# Fitting an antibody Fv to ribosomal protein uS17

A surface of β-strands that mixes charged side chains, nonpolar patches and exposed backbone poses a chemical problem: a binder must cover the greasy parts while compensating polar groups for the water they lose. Here that surface belonged to the bacterial small ribosomal subunit protein uS17. Nothing was measured; every structure and outcome was computed.

Target sequence: MRGYVVSDKMDKTIVVEVEDRVKHALYGKVLRRNKKIKAHDEENSAGIGDLVIISETRPLSATKRFRLVEIVEKAK

Starting Fv: VH: QVQLQQSGAELSKPGASVKMSCKASGYNFSVYGMHWIKQRPGQGLEWIGYIVQRFQWIEYNQNFKDKATLTADKSSSTAYMELSSLTSEDSAVYYCARFLISDRYWGQGTTLTVSS VL: DIQLTQSPSSLAVSAGDNVTMSCKSSQSVLYDLMNKNFLAWYQQKPGQSPKLLIYWASTRASGVPDRFTGSGSGTDFTLTISRVQVEDLAIYYCHQQYYLTTFGGGTKLEIK

Here is the predicted structure of the unmutated complex.
């Protein structure tokens, strides 16, 4: 799952904005819905604006079920 | 500055295995993918797979999943690729590379020759 | 798997000519959230590692002359070289990073 880091304020945790596509029932077109996912970042490696890949993992908390697995592009 | 220094040329026999290395410097090795690419003489570039050391995250091209094994060692900032059950088709130059979208580095290549 | 098909496989031109080469992907490589294409172009001269020319389909890498132009979106991409120089003799590859990564088969540019 690919997205942008929108927050890195919490220790060992990033918030990643990802695209969530939902098909509109009436018109049959794909609706783009962005959602925010908390991901574990053990060494605080990612910063705001970085393009990252996150992967599902065992639940780390009630809202943290993903972890950082790659930085694909650094923010400018 | 980022540098990827690959191990030297290899001469191997069919059926053997070989392990080659790629030593990274000038950046945080653990958080970025290290890619491996095969190029046979006079032929194109073929992606083998990549590893992200921090998370032991590994992806393979399906054509190489029974041929290549990727590992990495954080303490030496070195990625490794082992090729098994060598045949003449494995004779190629093998590159390691870091593929950030806007900032890409390639190693100098390791030449593998498999001959009887 | 995303396959990239390059055409032509080779071409020969005179110095000063303009050339165009194509890369077509089997699936869209457009990342909708950014409106960016995960498509790059490389130049590989004999005996050398590939050199990045273009990323995001149309953004020139640092130090690349402006006679190299990338264009296209989704599945159809083009590299154009204006006023070809003798040193542009190389094989040109397209490269996608939308899903895992793959390379095109290459286009060999020769100078008559």
């Amino acid at each position: 799952m690919r997205g942008y880091v929108v927050s890195d304020k919490m220790d060992k945790t990033i918030v990643v904005e990802v695209e969530d596509r939902v098909k509109h029932a009436l018109y049959g077109k794909v609706l783009r819905r962005n959602k925010k996912i908390k991901a574990h970042d053990e060494e605080n490696s990612a910063g705001i604006g970085d393009l990252v890949i996150i992967s599902e993992t065992r639940p780390l908390s009630a809202t943290k079920r993903f972890r950082l697995v790659e930085i694909v592009e650094k923010a400018k | 500055q980022v540098q990827l220094q690959q191990s030297g040329a290899e001469l191997s026999k069919p059926g053997a295995s070989v392990k080659m290395s790629c030593k990274a410097s000038g950046y945080n090795f653990s958080v970025y993918g290290m890619h491996w690419i095969k190029q046979r003489p006079g032929q194109g570039l073929e992606w083998i797979g990549y590893i992200v050391q921090r998370f032991q995250w590994i992806e393979y091209n399906q054509n190489f999943k029974d041929k290549a094994t990727l590992t990495a060692d954080k303490s030496s900032s070195t990625a490794y690729m082992e090729l098994s059950s060598l045949t003449s088709e494995d004779s190629a130059v093998y590159y390691c590379a870091r593929f950030l979208i806007s900032d890409r580095y390639w190693g100098q290549g390791t030449t593998l020759t498999v001959s009887s | 798997d995303i396959q990239l098909t390059q055409s032509p496989s080779s071409l020969a031109v005179s110095a000063g000519d303009n050339v165009t080469m194509s890369c077509k992907s089997s699936q869209s490589v457009l990342y909708d959230l950014m409106n960016k294409n995960f498509l790059a172009w490389y130049q590989q001269k004999p005996g050398q590692s590939p050199k990045l020319l273009i990323y995001w389909a149309s953004t020139r890498a640092s130090g690349v002359p402006d006679r190299f132009t990338g264009s296209g979106s989704g599945t159809d991409f083009t590299l154009t070289i204006s006023r070809v120089q003798v040193e542009d003799l190389a094989i040109y590859y397209c490269h996608q990073q939308y899903y895992l990564t793959t390379f095109g088969g290459g286009t060999k540019l020769e100078i008559k």

Numbering runs sequentially along each chain and follows no antibody scheme.

## Trial 1

The variant combining heavy-chain p.Gly33Arg and p.Phe55Arg with light-chain p.Tyr98Arg was predicted to be strongly affinity-lowering, so the starting design remained the current lead.

Heavy-chain Gly33 had grazed target Glu70, heavy-chain Phe55 had covered target Leu68 and Val69, and light-chain Tyr98 had made a backbone hydrogen bond to target Arg2. The variant could not be placed reliably, leaving the cause unresolved.

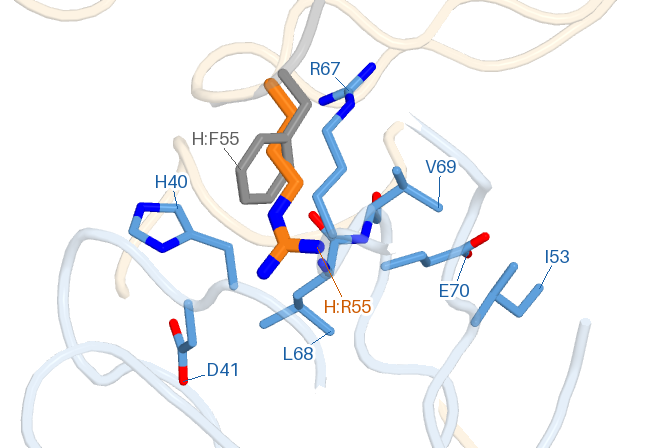
Heavy-chain p.Phe55Arg is overlaid on the earlier pose near target Arg67, Leu68 and Val69, with the old side chain gray, the new orange and the target blue. Only one of the repeated predictions is pictured each time, with dashes for its possible hydrogen bonds; the text follows the consensus of the predictions, so the two can differ.

## Trial 2

Heavy-chain p.Val31Lys and p.Ser102Thr left predicted affinity about unchanged and were not kept.

In CDR-H1, Lys31 still touched target Ile71 but traded the backbone hydrogen bond there for a bond to target Ser45. In CDR-H3, Thr102 retained a hydroxyl and a hydrogen bond to target Glu73, which may explain its tolerance.

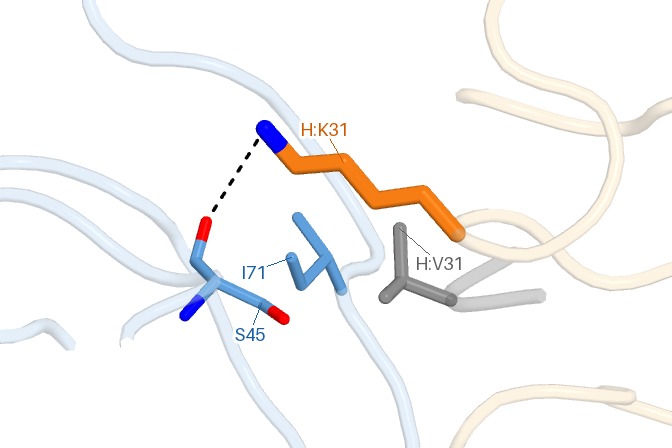
Heavy-chain p.Val31Lys is shown with target Ser45 and Ile71.

## Trial 3

The binder bearing heavy-chain p.Tyr32Ser and light-chain p.Tyr98Arg was predicted to engage far less tightly than the current lead and was dropped.

Heavy-chain Tyr32 had rested against target Ile71 and Lys74. Losing that ring, or placing arginine near target Arg2, could have been costly, but no dependable pose emerged to check either idea.

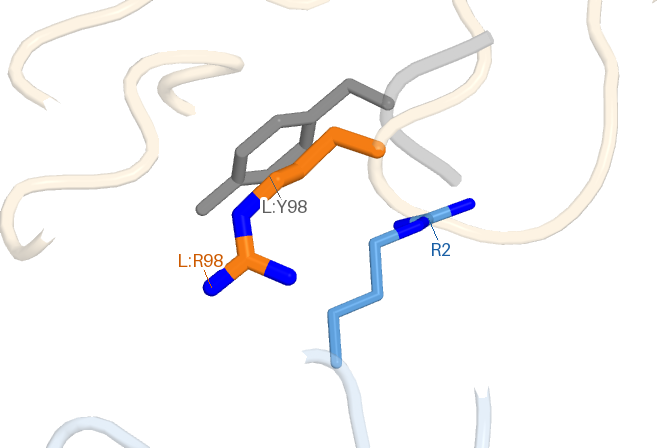
Light-chain p.Tyr98Arg is shown with target Arg2.

## Trial 4

All told, the variant with heavy-chain p.His35Lys and light-chain p.Tyr98Phe bound much like the current lead in the model and was not adopted.

Heavy-chain Lys35 formed a salt bridge with target Glu70, where histidine had lacked a steady partner, but heavy-chain Val52 lost contact with that glutamate. Light-chain Phe98 kept the backbone bond to target Arg2, suggesting that the tyrosine hydroxyl was dispensable.

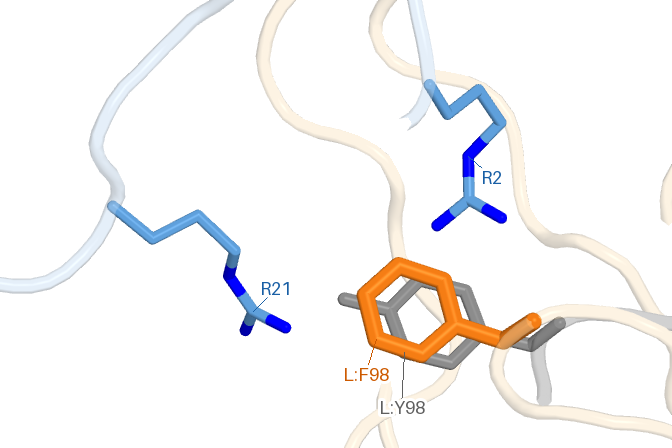
Light-chain p.Tyr98Phe appears with target Arg2 and Arg21.

## Trial 5

Where heavy-chain p.Arg54Ser joined light-chain p.Tyr31Trp and p.Leu33Phe, predicted affinity climbed, and the variant became the current lead.

In CDR-L1, Trp31 gave up a hydrogen bond to the backbone of target Arg2 but spread over Arg2, Gly3, Tyr4 and Leu51. Light-chain Phe33 reached beyond target Val18 to Glu19 and Asn34. Broader aromatic packing plausibly outweighed losing the salt bridge from heavy-chain Arg54 to target Glu43.

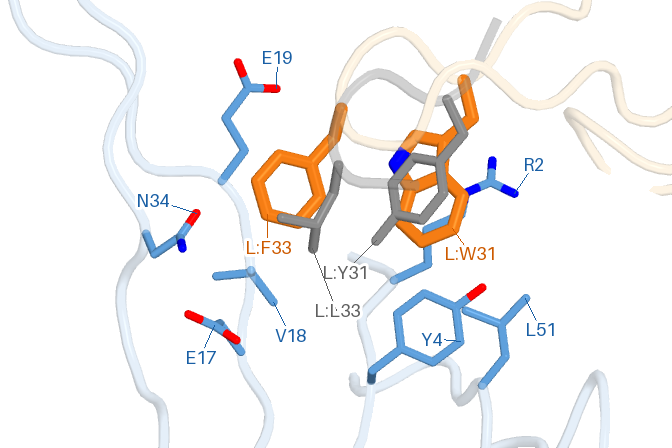
Light-chain p.Tyr31Trp and p.Leu33Phe appear with target Arg2, Tyr4, Val18, Glu19, Asn34 and Leu51.

## Trial 6

Heavy-chain p.Tyr32Trp with p.Ser102Trp was computed to be severely affinity-lowering and was discarded.

The tyrosine had lain against target Ile71 and Lys74, and the serine had hydrogen-bonded to target Glu73. Bulky indoles may not have fitted, although the variant gave no trustworthy structure.

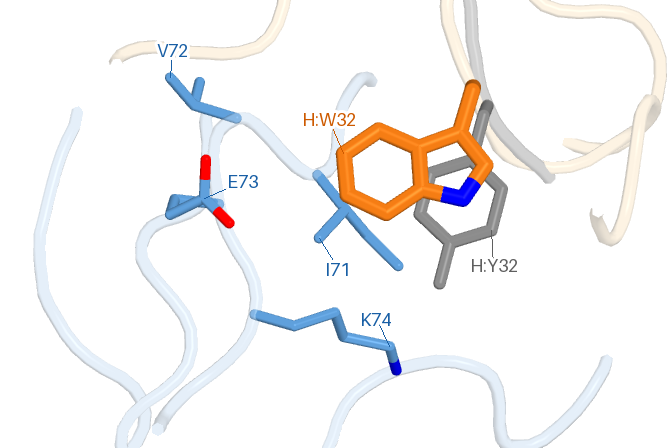
Heavy-chain p.Tyr32Trp is shown with target Ile71 through Lys74.

## Trial 7

Heavy-chain p.Ser54Asp and p.Ile101Val, with light-chain p.Tyr98Glu, lowered predicted affinity, so the current lead stood.

Heavy-chain Asp54 lost contact with target Glu43, perhaps through charge repulsion. The shorter heavy-chain Val101 kept its backbone bond to target Val72 but no longer packed there. A new salt bridge from light-chain Glu98 to target Arg2 did not rescue the combination.

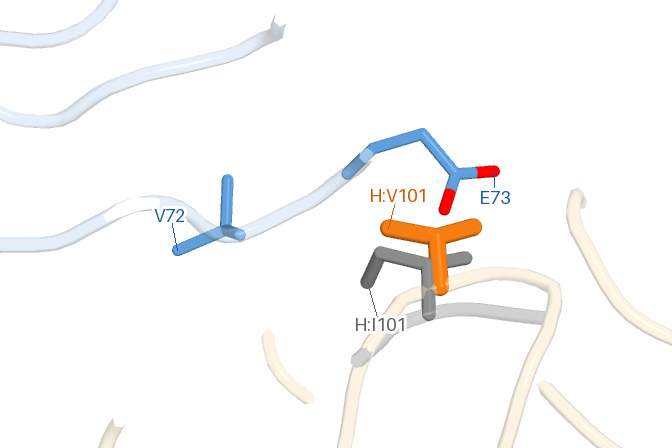
Heavy-chain p.Ile101Val appears with target Val72 and Glu73.

## Trial 8

The binder bearing light-chain p.Phe33Leu and p.Gln97Glu was expected to engage less tightly than the current lead and was set aside.

Leucine made a backbone hydrogen bond to target Glu19 but fell short of target Asn34. Light-chain position 97 only brushed target Arg2 before and after, so the lost ring seemed the likelier cause, though it was not tested alone.

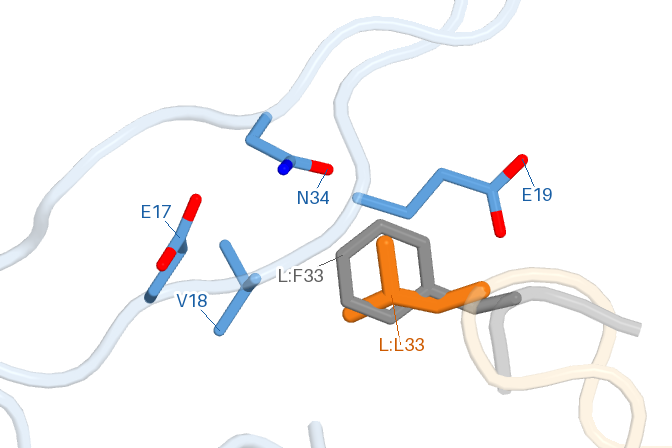
Light-chain p.Phe33Leu is shown with target Glu17, Val18, Glu19 and Asn34.

## Trial 9

Overall, the heavy-chain p.Tyr50Asn, p.Ile101Asp and p.Ser102Leu variant was predicted to bind far more weakly and was dropped.

Heavy-chain Asn50 still hydrogen-bonded to target Glu70 but lacked the ring's packing. In CDR-H3, Asp101 lost side-chain contact with nonpolar target Val72, and Leu102 forfeited hydrogen bonding to target Glu73. Heavy-chain Glu59 also came near the like-charged target Glu70. Any of these could have contributed.

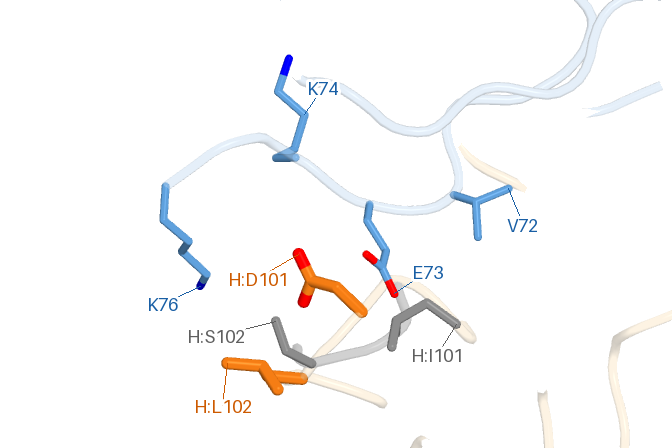
Heavy-chain p.Ile101Asp and p.Ser102Leu appear with target Val72, Glu73, Lys74 and Lys76.

## Trial 10

With heavy-chain p.Phe55Ala and p.Phe99Leu, modelled affinity rose, and both substitutions entered the current lead.

In CDR-H2, Ala55 let go of target Leu68 but kept the contact with target Val69 and the backbone bond to target Arg67. In CDR-H3, Leu99 lost phenylalanine's marginal contact with target Val72. These contacts did not explain the gain.

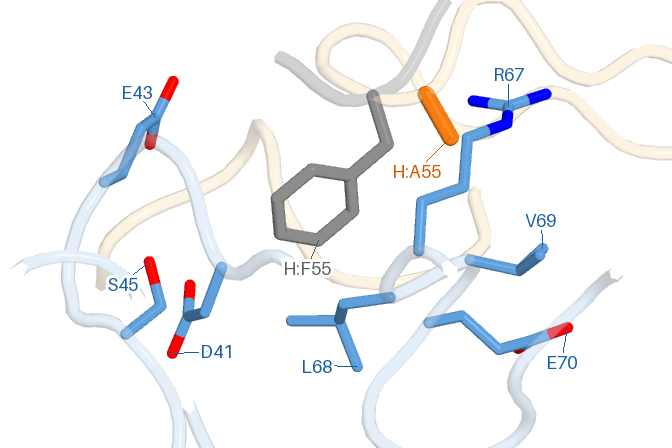
Heavy-chain p.Phe55Ala is shown with target Arg67, Leu68 and Val69.

## Trial 11

Heavy-chain p.Ser54Leu with light-chain p.Met34Leu was predicted to be roughly affinity-preserving and was not carried forward.

Heavy-chain Leu54 made fuller contact with target Glu43, without evident benefit. Light-chain Leu34 lay against target Tyr4 as methionine had, suggesting that either nonpolar side chain suited that ring.

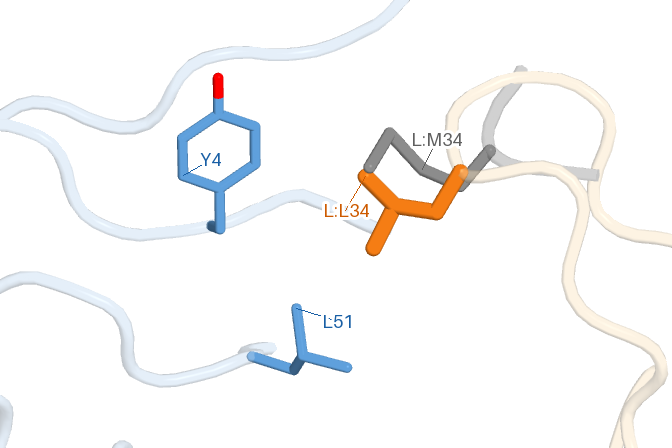
Light-chain p.Met34Leu appears with target Tyr4 and Leu51.

## Trial 12

Heavy-chain p.Ile101Arg, with light-chain p.Phe33His and p.Phe38Glu, sharply lowered computed affinity, leaving the current lead in place.

Light-chain Glu38 exchanged packing against target Arg2 for a salt bridge, while heavy-chain Arg101 brought a possibly repulsive positive charge near that same arginine. The more polar light-chain His33 hydrogen-bonded to target Asn34 but lost the nonpolar contact with target Val18.

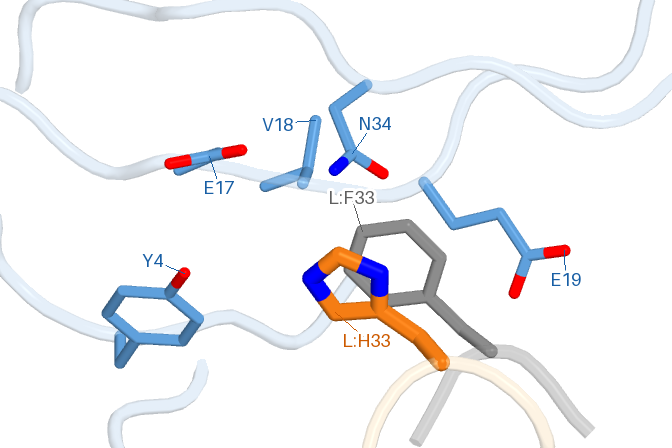
Light-chain p.Phe33His is shown with target Val18, Glu19 and Asn34.

## Trial 13

The binder bearing heavy-chain p.Trp57Arg and light-chain p.Trp31Tyr was predicted to engage about as tightly as the current lead, which was retained.

Heavy-chain Arg57 held target Val69 but lost target Ser55. Light-chain Tyr31 covered less surface but recovered its hydrogen bond to target Arg2, and heavy-chain Ile101 gained contacts with target Val72 and Glu73. These changes may have balanced, and neither tryptophan appeared essential.

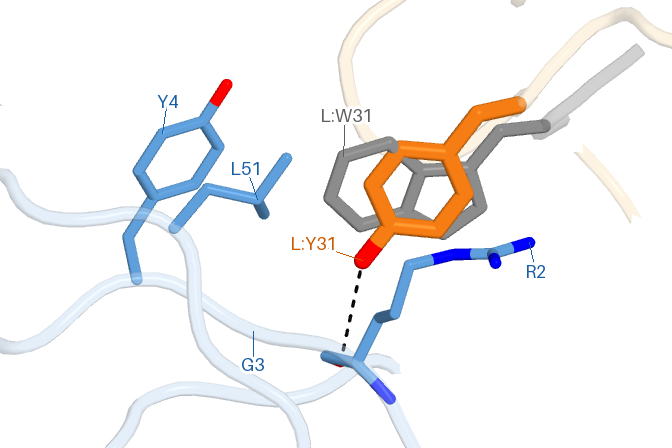
Light-chain p.Trp31Tyr appears with target Arg2, Gly3, Tyr4 and Leu51.

## Trial 14

All told, the variant with heavy-chain p.Val31Pro and light-chain p.Asp32His was predicted to bind more strongly and became the current lead.

Heavy-chain Pro31 preserved valine's contacts with target Ser45 and Ile71, including the backbone bond, and may have stiffened CDR-H1. Light-chain His32 replaced salt bridges to target Arg21 and Arg32 with packing against the latter, while light-chain Phe33 reached target Glu17. Neither substitution could be credited alone.

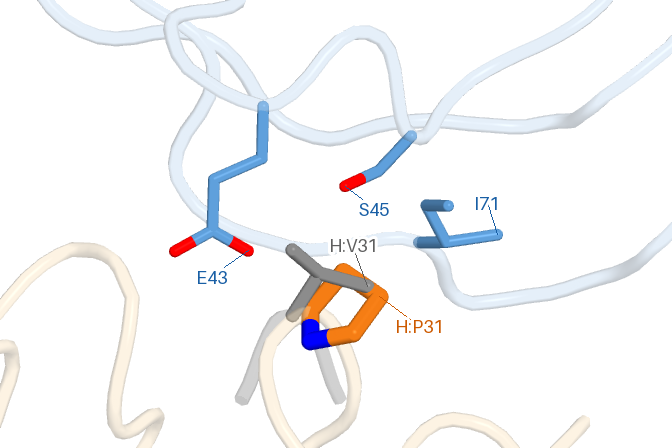
Heavy-chain p.Val31Pro is shown with target Glu43, Ser45 and Ile71.

## Trial 15

Where heavy-chain p.Ala55Glu and light-chain p.Phe38Trp were made, predicted affinity fell, and neither was kept.

Heavy-chain Glu55 exchanged the backbone bond to target Arg67 for a salt bridge, and light-chain Trp38 added contact with target Leu51. Stripping water from a carboxylate beside target Leu68 and Val69 may have cost more than these contacts returned.

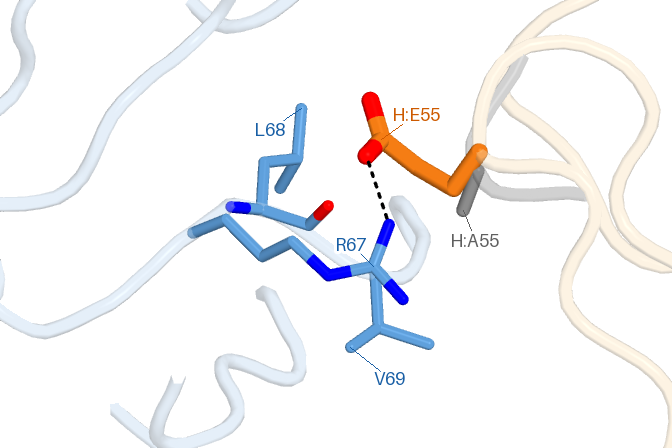
Heavy-chain p.Ala55Glu appears with target Arg67, Leu68 and Val69.

## Trial 16

Heavy-chain p.Ala55Ile with p.Ser102Ala was modelled as affinity-lowering and was not adopted.

The branched isoleucine touched target Arg67 and Val69 but lost the backbone bond to Arg67. Heavy-chain Ala102, lacking a hydroxyl, no longer held target Glu73. Lost hydrogen bonding at either site could have accounted for the decline.

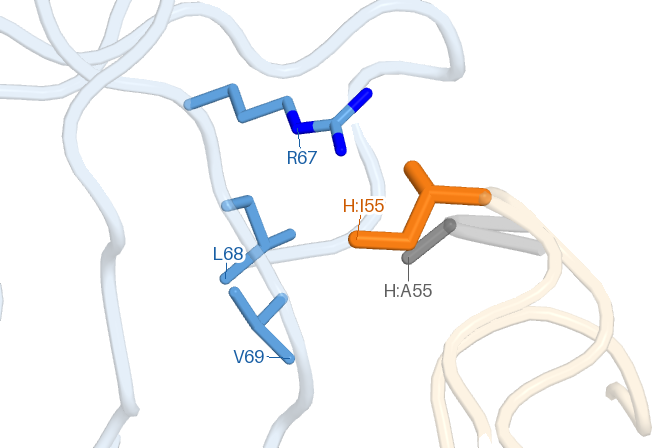
Heavy-chain p.Ala55Ile is shown with target Arg67, Leu68 and Val69.

## The resulting design

The best design came from trial 14. It carried heavy-chain p.Val31Pro, p.Arg54Ser, p.Phe55Ala and p.Phe99Leu, plus light-chain p.Tyr31Trp, p.Asp32His and p.Leu33Phe. It was predicted to bind far better than the start, with moderate confidence in its interface.

Final Fv: VH: QVQLQQSGAELSKPGASVKMSCKASGYNFSPYGMHWIKQRPGQGLEWIGYIVQSAQWIEYNQNFKDKATLTADKSSSTAYMELSSLTSEDSAVYYCARLLISDRYWGQGTTLTVSS VL: DIQLTQSPSSLAVSAGDNVTMSCKSSQSVLWHFMNKNFLAWYQQKPGQSPKLLIYWASTRASGVPDRFTGSGSGTDFTLTISRVQVEDLAIYYCHQQYYLTTFGGGTKLEIK

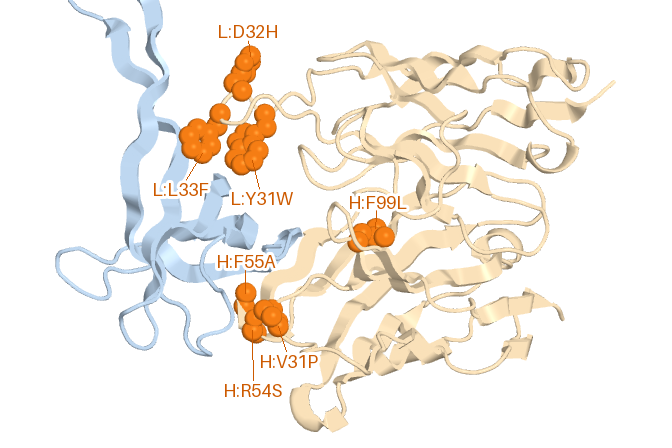
The whole complex shows the target in pale blue and the binder in pale orange, with substituted side chains as orange spheres.

## What this target wants from a binder

Because substitutions always came in groups, these preferences are inferences. Along target Arg67 to Lys74, the predictions favored backbone hydrogen bonds from heavy-chain positions 31, 55 and 101, best filled by proline, a small alanine and a nonpolar isoleucine, respectively. They also favored a small hydroxyl side chain at heavy-chain 102 for target Glu73, and keeping heavy-chain Tyr32 and Tyr50.

In the light chain, they favored phenylalanine at 33 over target Val18, and aromatic residues at 31, 38 and 98 around target Arg2. Methionine or leucine served at light-chain 34, and histidine suited light-chain 32.

The predictions argued against arginine near target Arg2, bulk at heavy-chain 55 or 102, and charge at heavy-chain 55 or 101. New salt bridges from substituted residues never accompanied a predicted gain, so they appeared a poor trade for existing packing or backbone bonds.